The target is a DUF3630 domain-containing protein from Hymenobacter.

Target sequence: MVKINRVNGYNELIIDDNCDYSFFYSTADKLETRFNVAFINKLDGLDTLYWIFRYEGALFVLHYNIYLGVSVYPANLEKATDRENHLLNDIANWWQTN

Starting minibinder sequence: SMTPKEKLKYWSKKQKRAAEAIEKASVKSPEQAAKVKLAQRWLERLNEYVEKFKNSAGDELLQNLYAKEANDYVGLLEDFIEEQEA

In silico complex, binder last:
Amino acid sequence: MVKINRVNGYNELIIDDNCDYSFFYSTADKLETRFNVAFINKLDGLDTLYWIFRYEGALFVLHYNIYLGVSVYPANLEKATDRENHLLNDIANWWQTN
Amino acid sequence: SMTPKEKLKYWSKKQKRAAEAIEKASVKSPEQAAKVKLAQRWLERLNEYVEKFKNSAGDELLQNLYAKEANDYVGLLEDFIEEQEA
């Protein structure tokens, strides 16, 4: 079950604390093919992935960390608007029912 | 929200506290030794992302991502410290 946490002035959608890279890629595929987003920027770290997508005019990050798993948050982070935080709820509600 | 200078000061305090806790941690069992080794890795990552933040001035997206990552590692290290104090 996914959940939304409030973190330092923005919302973060926790998809799963599953730290397997294959789970991240499966999550990305589900968003791309079933939620109809396109990843416009894919950044790699040593232990992290940052795949950025646009949804309803706002930027979100699909984030993988090897110690924390998979999450989604507004790219603006602590500068996220109320609209951006609300749109994250749309993604969460979609994920819970699909 | 914090300025870049304020963020760097915040992280510096967290880096120092984590380093001190790691140095003081008991390694009397394989389980405890593994936990300390993991915390050492998390501190290395915190240090790395703080440097990446410093080196990304002028790129707001990258600064935001590196700050987010640094804060995540602070959270992991604070959990470690709390476990050592229990």

Everything said here about structure and binding comes from computational prediction, not measurement.

## Candidate 1: position 26

We begin with p.Ser26Ala in the binder, which is predicted to be neutral. This loop position makes no lasting contact with the target as either serine or alanine, so the starting design remains the incumbent.

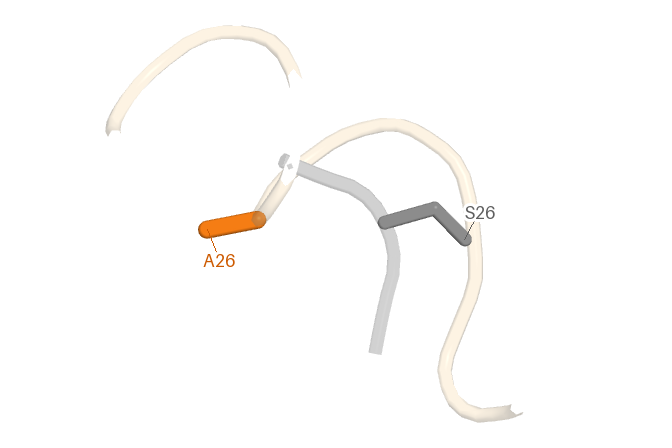
At p.Ser26Ala the old side chain is gray and the new one orange, with no target residue near enough to appear in blue. These views use one predicted model apiece and draw its polar contacts as dashes; some don't hold up in repeat predictions, and the text doesn't count them.

## Candidate 2: position 38

Next comes p.Leu38Glu, and predicted affinity is lower. Leu38, in the binder's second helix, rests against Tyr67 on a target loop, whereas glutamate only grazes it. A charged side chain is probably a poor partner for that aromatic ring. We keep leucine.

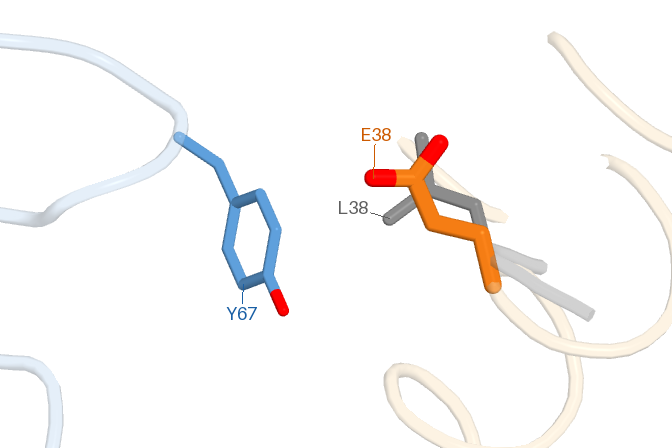
The p.Leu38Glu mutation beside target Tyr67.

## Candidate 3: positions 41 and 69

The pair p.Arg41Lys/p.Glu69Gly is predicted to bind better. Position 41, in helix 2, just brushes target Tyr67 either way. In helix 3, Glu69 lies against target Thr48 and hydrogen-bonds to Tyr50, His63 and Asn65, while glycine retains only a faint touch on Tyr50.

Nearby, however, binder Asn64 gains a hydrogen bond to the backbone of target Ala75. Binder Leu65 now reaches target Leu43, and its backbone hydrogen-bonds to Tyr50. Perhaps removing a bulky, charged group lets the helix settle onto the target's strands, though neither mutation is tested alone. Both enter the incumbent.

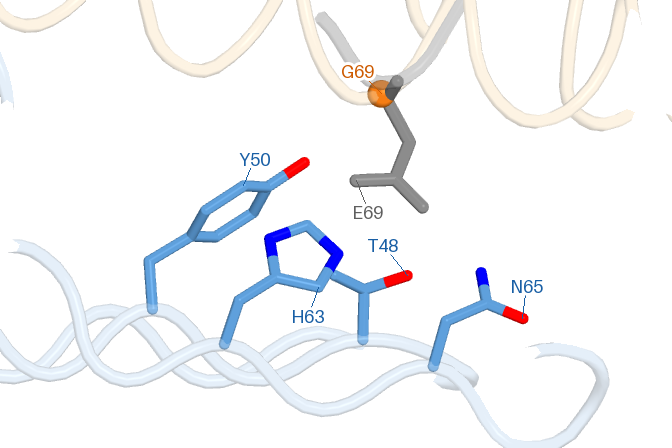
The p.Glu69Gly mutation with target Thr48, Tyr50, His63 and Asn65.

## Candidate 4: position 65

With p.Leu65Ile, predicted affinity is essentially unchanged. Isoleucine still meets target Leu43 and Tyr50, but loses Val61 and the backbone hydrogen bond. Binder Tyr49 gains a hydrogen bond to target Tyr50, while binder Asp72 loses one to His63. These shifts may roughly cancel, and Leu65 stays.

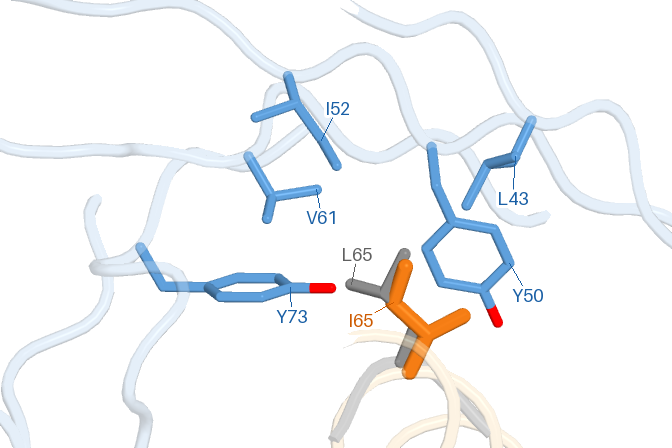
The p.Leu65Ile mutation among target Leu43, Tyr50, Ile52 and Val61.

## Candidate 5: positions 42 and 45

The calculation strongly disfavors p.Trp42Asp/p.Arg45Gln. In helix 2, Trp42 lies against target Tyr67, and Arg45 contacts target Leu46 and forms a salt bridge with Asp47. Both replacements hardly reach these partners, and binder Asp72 again loses its bond to His63. Giving up an aromatic contact and a charge pair together plausibly explains the drop. The incumbent stands.

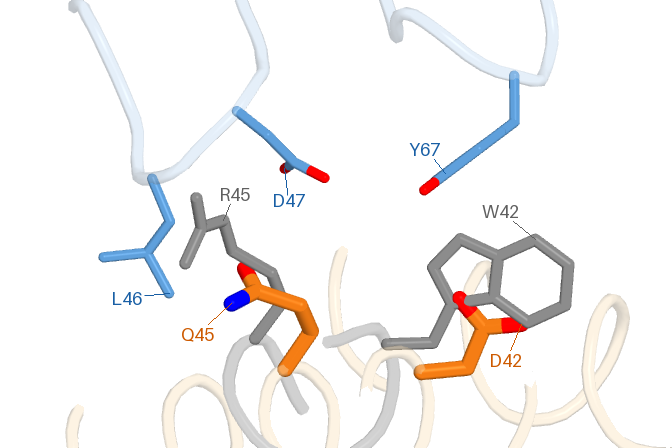
The p.Trp42Asp/p.Arg45Gln mutations facing target Leu46, Asp47 and Tyr67.

## Candidate 6: positions 49, 64 and 69

Now take p.Tyr49Ile/p.Asn64Leu/p.Gly69Tyr, which is predicted to bind much worse. Ile49 gives up the tyrosine's hydrogen bond to target Thr48. Leu64 keeps contact with target Leu77, but its side chain cannot bond to the Ala75 backbone.

Tyr69 actually adds contacts, lying against target Thr48 and Tyr50 and hydrogen-bonding to Leu46, Asp47 and Tyr50. Bulk here may hinder the helix's fit, but we cannot separate the three effects. None is kept.

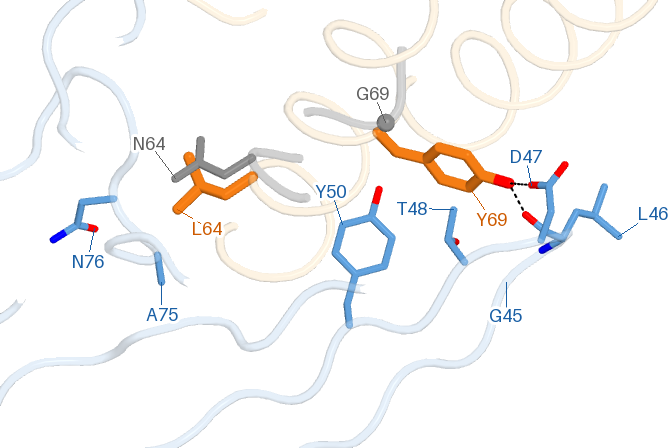
The p.Asn64Leu/p.Gly69Tyr mutations near target Leu46, Asp47, Thr48, Tyr50 and Ala75.

## Candidate 7: positions 41 and 65

For p.Lys41Leu/p.Leu65Phe, the calculation shows no real preference. Position 41 still only skims target Tyr67. Phe65 keeps target Leu43 and Tyr50, trading Val61 for Gly45 and Thr48. Binder Leu61 and Lys68 pick up contacts, while binder Tyr49 and Asp72 lose hydrogen bonds. The patch seems to accept a larger hydrophobic group without rewarding it, so the incumbent holds.

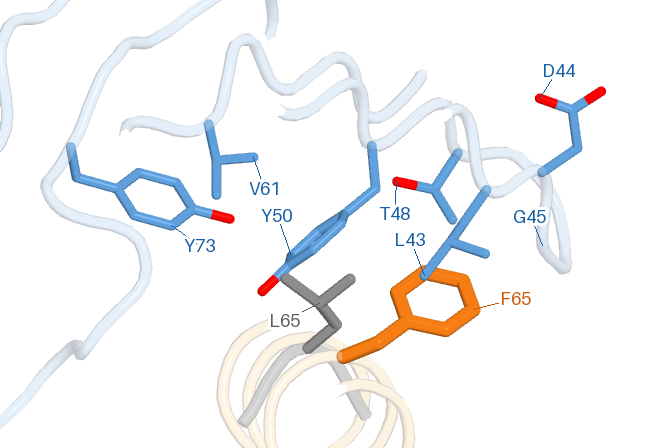
The p.Leu65Phe mutation with target Leu43, Gly45, Thr48, Tyr50 and Val61.

## Candidate 8: position 49

On its own, p.Tyr49Leu is computed to be favorable. This helix 2 position loses its hydrogen bond to target Thr48 and only lightly touches Tyr50. Meanwhile, binder Tyr66 comes to rest on target Leu43. The benefit may therefore be indirect, with the smaller side chain letting a neighbor fit better. Leu49 joins the incumbent.

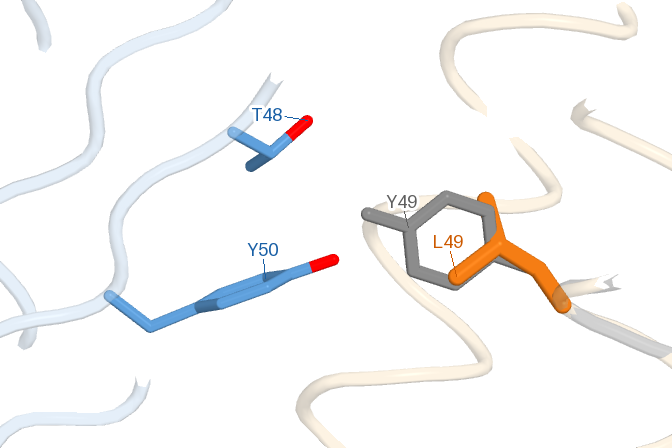
The p.Tyr49Leu mutation beside target Thr48 and Tyr50.

## Candidate 9: positions 38 and 68

The combination p.Leu38Val/p.Lys68Ile is predicted to be highly deleterious. No reliable binding arrangement emerges, so we can only consider what is removed. Leu38 contacts target Tyr67, while Lys68, in helix 3, lies along target Tyr10 and Tyr73 and forms a salt bridge with Glu12. Isoleucine cannot supply that charge, which is a plausible cause, although the shorter Val38 could contribute. Both are discarded.

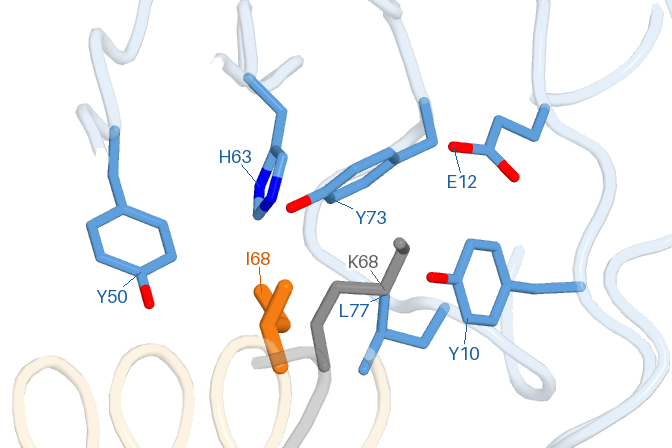
The p.Lys68Ile mutation with target Tyr10, Glu12 and Tyr73.

## Candidate 10: positions 7 and 66

Predicted affinity is lower with p.Lys7Glu/p.Tyr66Asp. Reversing the charge at position 7, in helix 1, removes a salt bridge to target Glu78. Asp66, in helix 3, abandons target Leu43. Binder Leu65 also loses Leu43, and Asn64 lets go of target Ala75 and Leu77. Acids seem ill suited to these partners, one acidic and one hydrophobic, and we keep neither mutation.

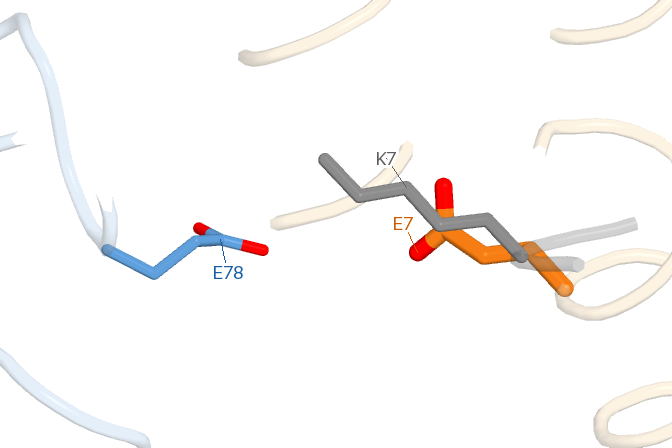
The p.Lys7Glu mutation opposite target Glu78.

## Candidate 11: positions 7, 66 and 68

The triple p.Lys7Arg/p.Tyr66Phe/p.Lys68Arg is favored by the calculation. Arg7 preserves the salt bridge to target Glu78, and Phe66 preserves the contact with Leu43. Arg68 keeps target Glu12 and Tyr73, hydrogen-bonds to Tyr10 and touches Leu77, although binder Leu65 loses its backbone bond to Tyr50.

Arginine's broad, charged tip may suit this mix of acidic and aromatic residues, but the credit belongs to the set. All three pass into the incumbent.

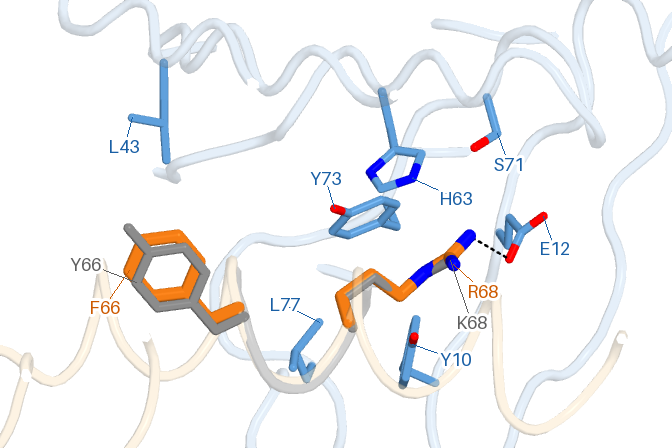
The p.Tyr66Phe/p.Lys68Arg mutations with target Tyr10, Glu12, Leu43, Tyr73 and Leu77.

## Candidate 12: positions 65 and 72

When we try p.Leu65Phe/p.Asp72Glu, predicted affinity is far lower. Phe65 retains target Leu43, Tyr50 and Ile52 but loses Val61. Glu72, in helix 3, keeps target His63 and Leu68 and adds a hydrogen bond to target Asn65.

Elsewhere, binder Tyr73 loses its own bond to that asparagine, binder Leu76 leaves target Leu68, and binder Arg45 lies less closely against Asp47. Since Phe65 is tolerated in candidate 7, the longer acid may be displacing its neighbors, though the background has changed. The incumbent remains.

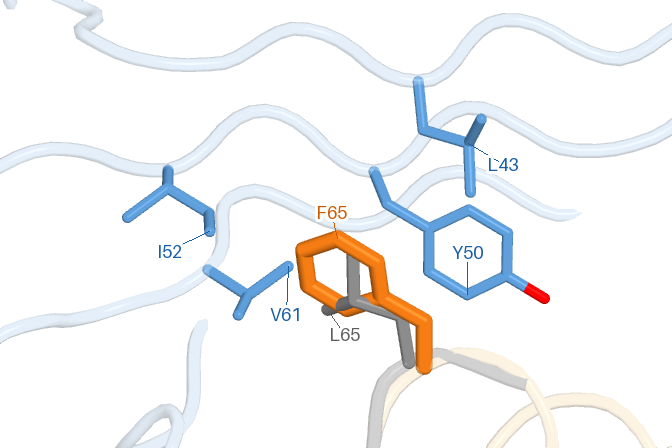
The p.Leu65Phe mutation against target Leu43, Tyr50, Ile52 and Val61.

## Candidate 13: position 72

The single mutation p.Asp72Leu is computed to be very unfavorable, and the complex cannot be modelled with confidence. Aspartate hydrogen-bonds to target His63 and touches target Leu68. Leucine has a similar shape but no polar tip, which suggests that this site needs polarity. Asp72 is retained.

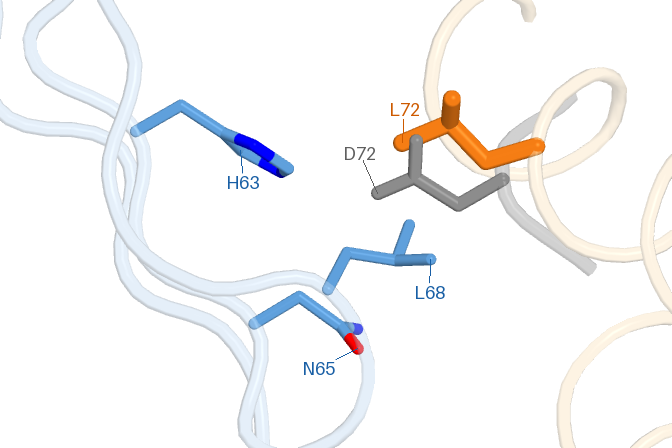
The p.Asp72Leu mutation near target His63, Asn65 and Leu68.

## Candidate 14: positions 41, 65 and 68

With p.Lys41Leu/p.Leu65Pro/p.Arg68Phe, the design is predicted to bind far worse. There is no trustworthy model of the new contacts. Lys41 is marginal to the interface, but Leu65 covers a hydrophobic patch, and proline there is likely to distort helix 3. Phenylalanine also cannot reproduce Arg68's bonds to target Glu12 and Tyr10. Either change could be enough, and the incumbent is unchanged.

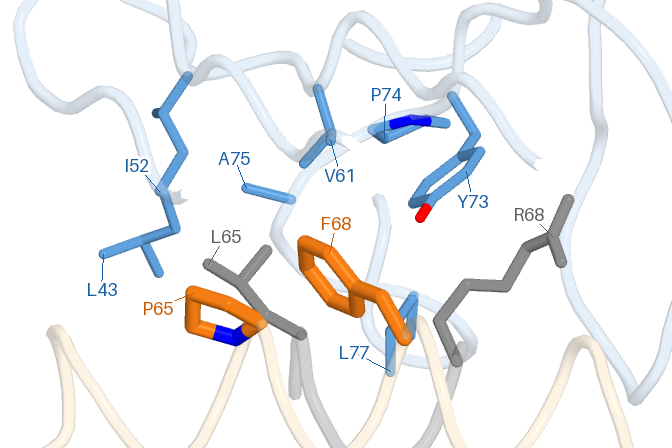
The p.Leu65Pro/p.Arg68Phe mutations with target Leu43, Ile52, Val61, Tyr73 and Leu77.

## Candidate 15: positions 2 and 65

The calculation weighs heavily against p.Met2Gln/p.Leu65Glu. Position 2, in the binder's opening loop, scarcely meets target Glu78 in either form. Glu65 keeps target Leu43 and Tyr50 but loses Ile52 and Val61. Placing a charge on this greasy surface is the likelier problem, despite a new hydrogen bond from binder Tyr73 to target Asp47. We drop both.

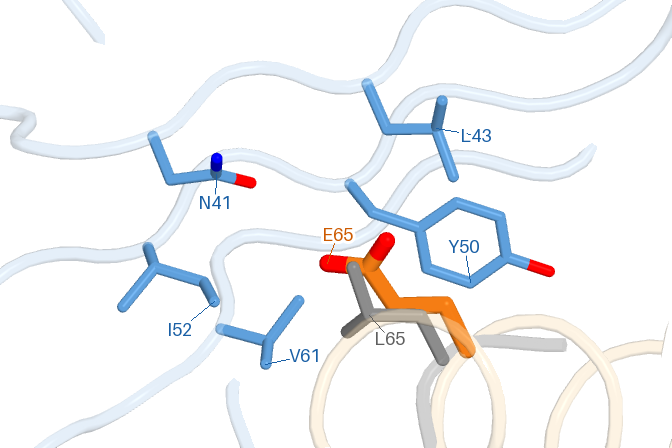
The p.Leu65Glu mutation among target Leu43, Tyr50, Ile52 and Val61.

## Candidate 16: positions 38 and 65

The pair p.Leu38Met/p.Leu65Ile is predicted to be deleterious. Met38 maintains contact with target Tyr67. Ile65 again misses target Val61, and binder Phe66 loses Leu43. Isoleucine is neutral in candidate 4, so the cost could come from methionine or from the changed neighbors of position 65. Neither mutation is adopted.

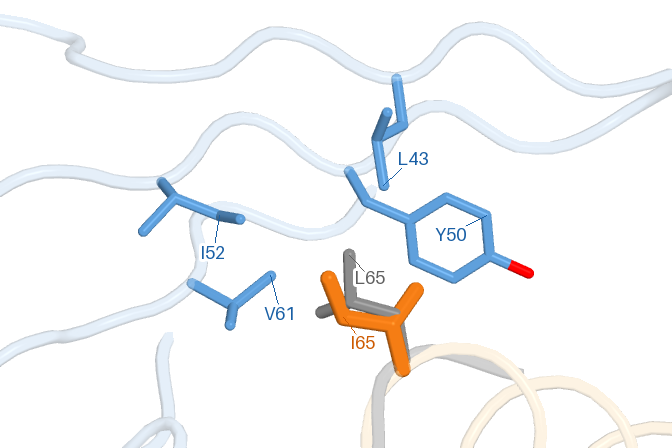
The p.Leu65Ile mutation facing target Leu43, Tyr50, Ile52 and Val61.

## What the predictions favor

The best design overall is candidate 11, carrying p.Lys7Arg/p.Arg41Lys/p.Tyr49Leu/p.Tyr66Phe/p.Lys68Arg/p.Glu69Gly. It is predicted to bind far better than the start, with a confidently modelled interface.

Final sequence: SMTPKERLKYWSKKQKRAAEAIEKASVKSPEQAAKVKLAQKWLERLNELVEKFKNSAGDELLQNLFARGANDYVGLLEDFIEEQEA

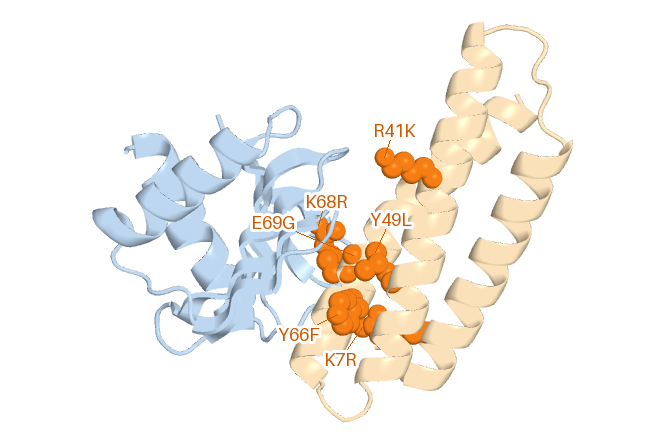
The final complex, with the target pale blue, the binder pale orange and side chains that differ from the start shown as orange spheres.

So what does this target want? The predictions favor hydrophobic side chains at binder positions 61, 65 and 66, covering target Leu43, Tyr50, Ile52 and Val61, with leucine unbeaten at 65. They also favor nonpolar cover for target Tyr67, supplied by binder Leu38, Trp42, Tyr73 and Leu76.

Around these patches, the favored design pairs charges: binder Arg7, Arg45, Arg68 and Glu60 meet target Glu78, Asp47, Glu12 and Lys79, respectively. Short polar side chains add hydrogen bonds, from binder Asp72 to target His63 and from binder Asn64 to the target's Ala75 backbone. Leucine at 49 and glycine at 69 are favored despite making fewer direct contacts than the residues they replace.

The clearest things to avoid, from single mutations, are glutamate at binder position 38 and leucine at 72. Combined mutations also argue against acids at 7, 42, 65 or 66, proline at 65, a longer acid at 72, bulk at 69, and loss of positive charge at 45 or 68.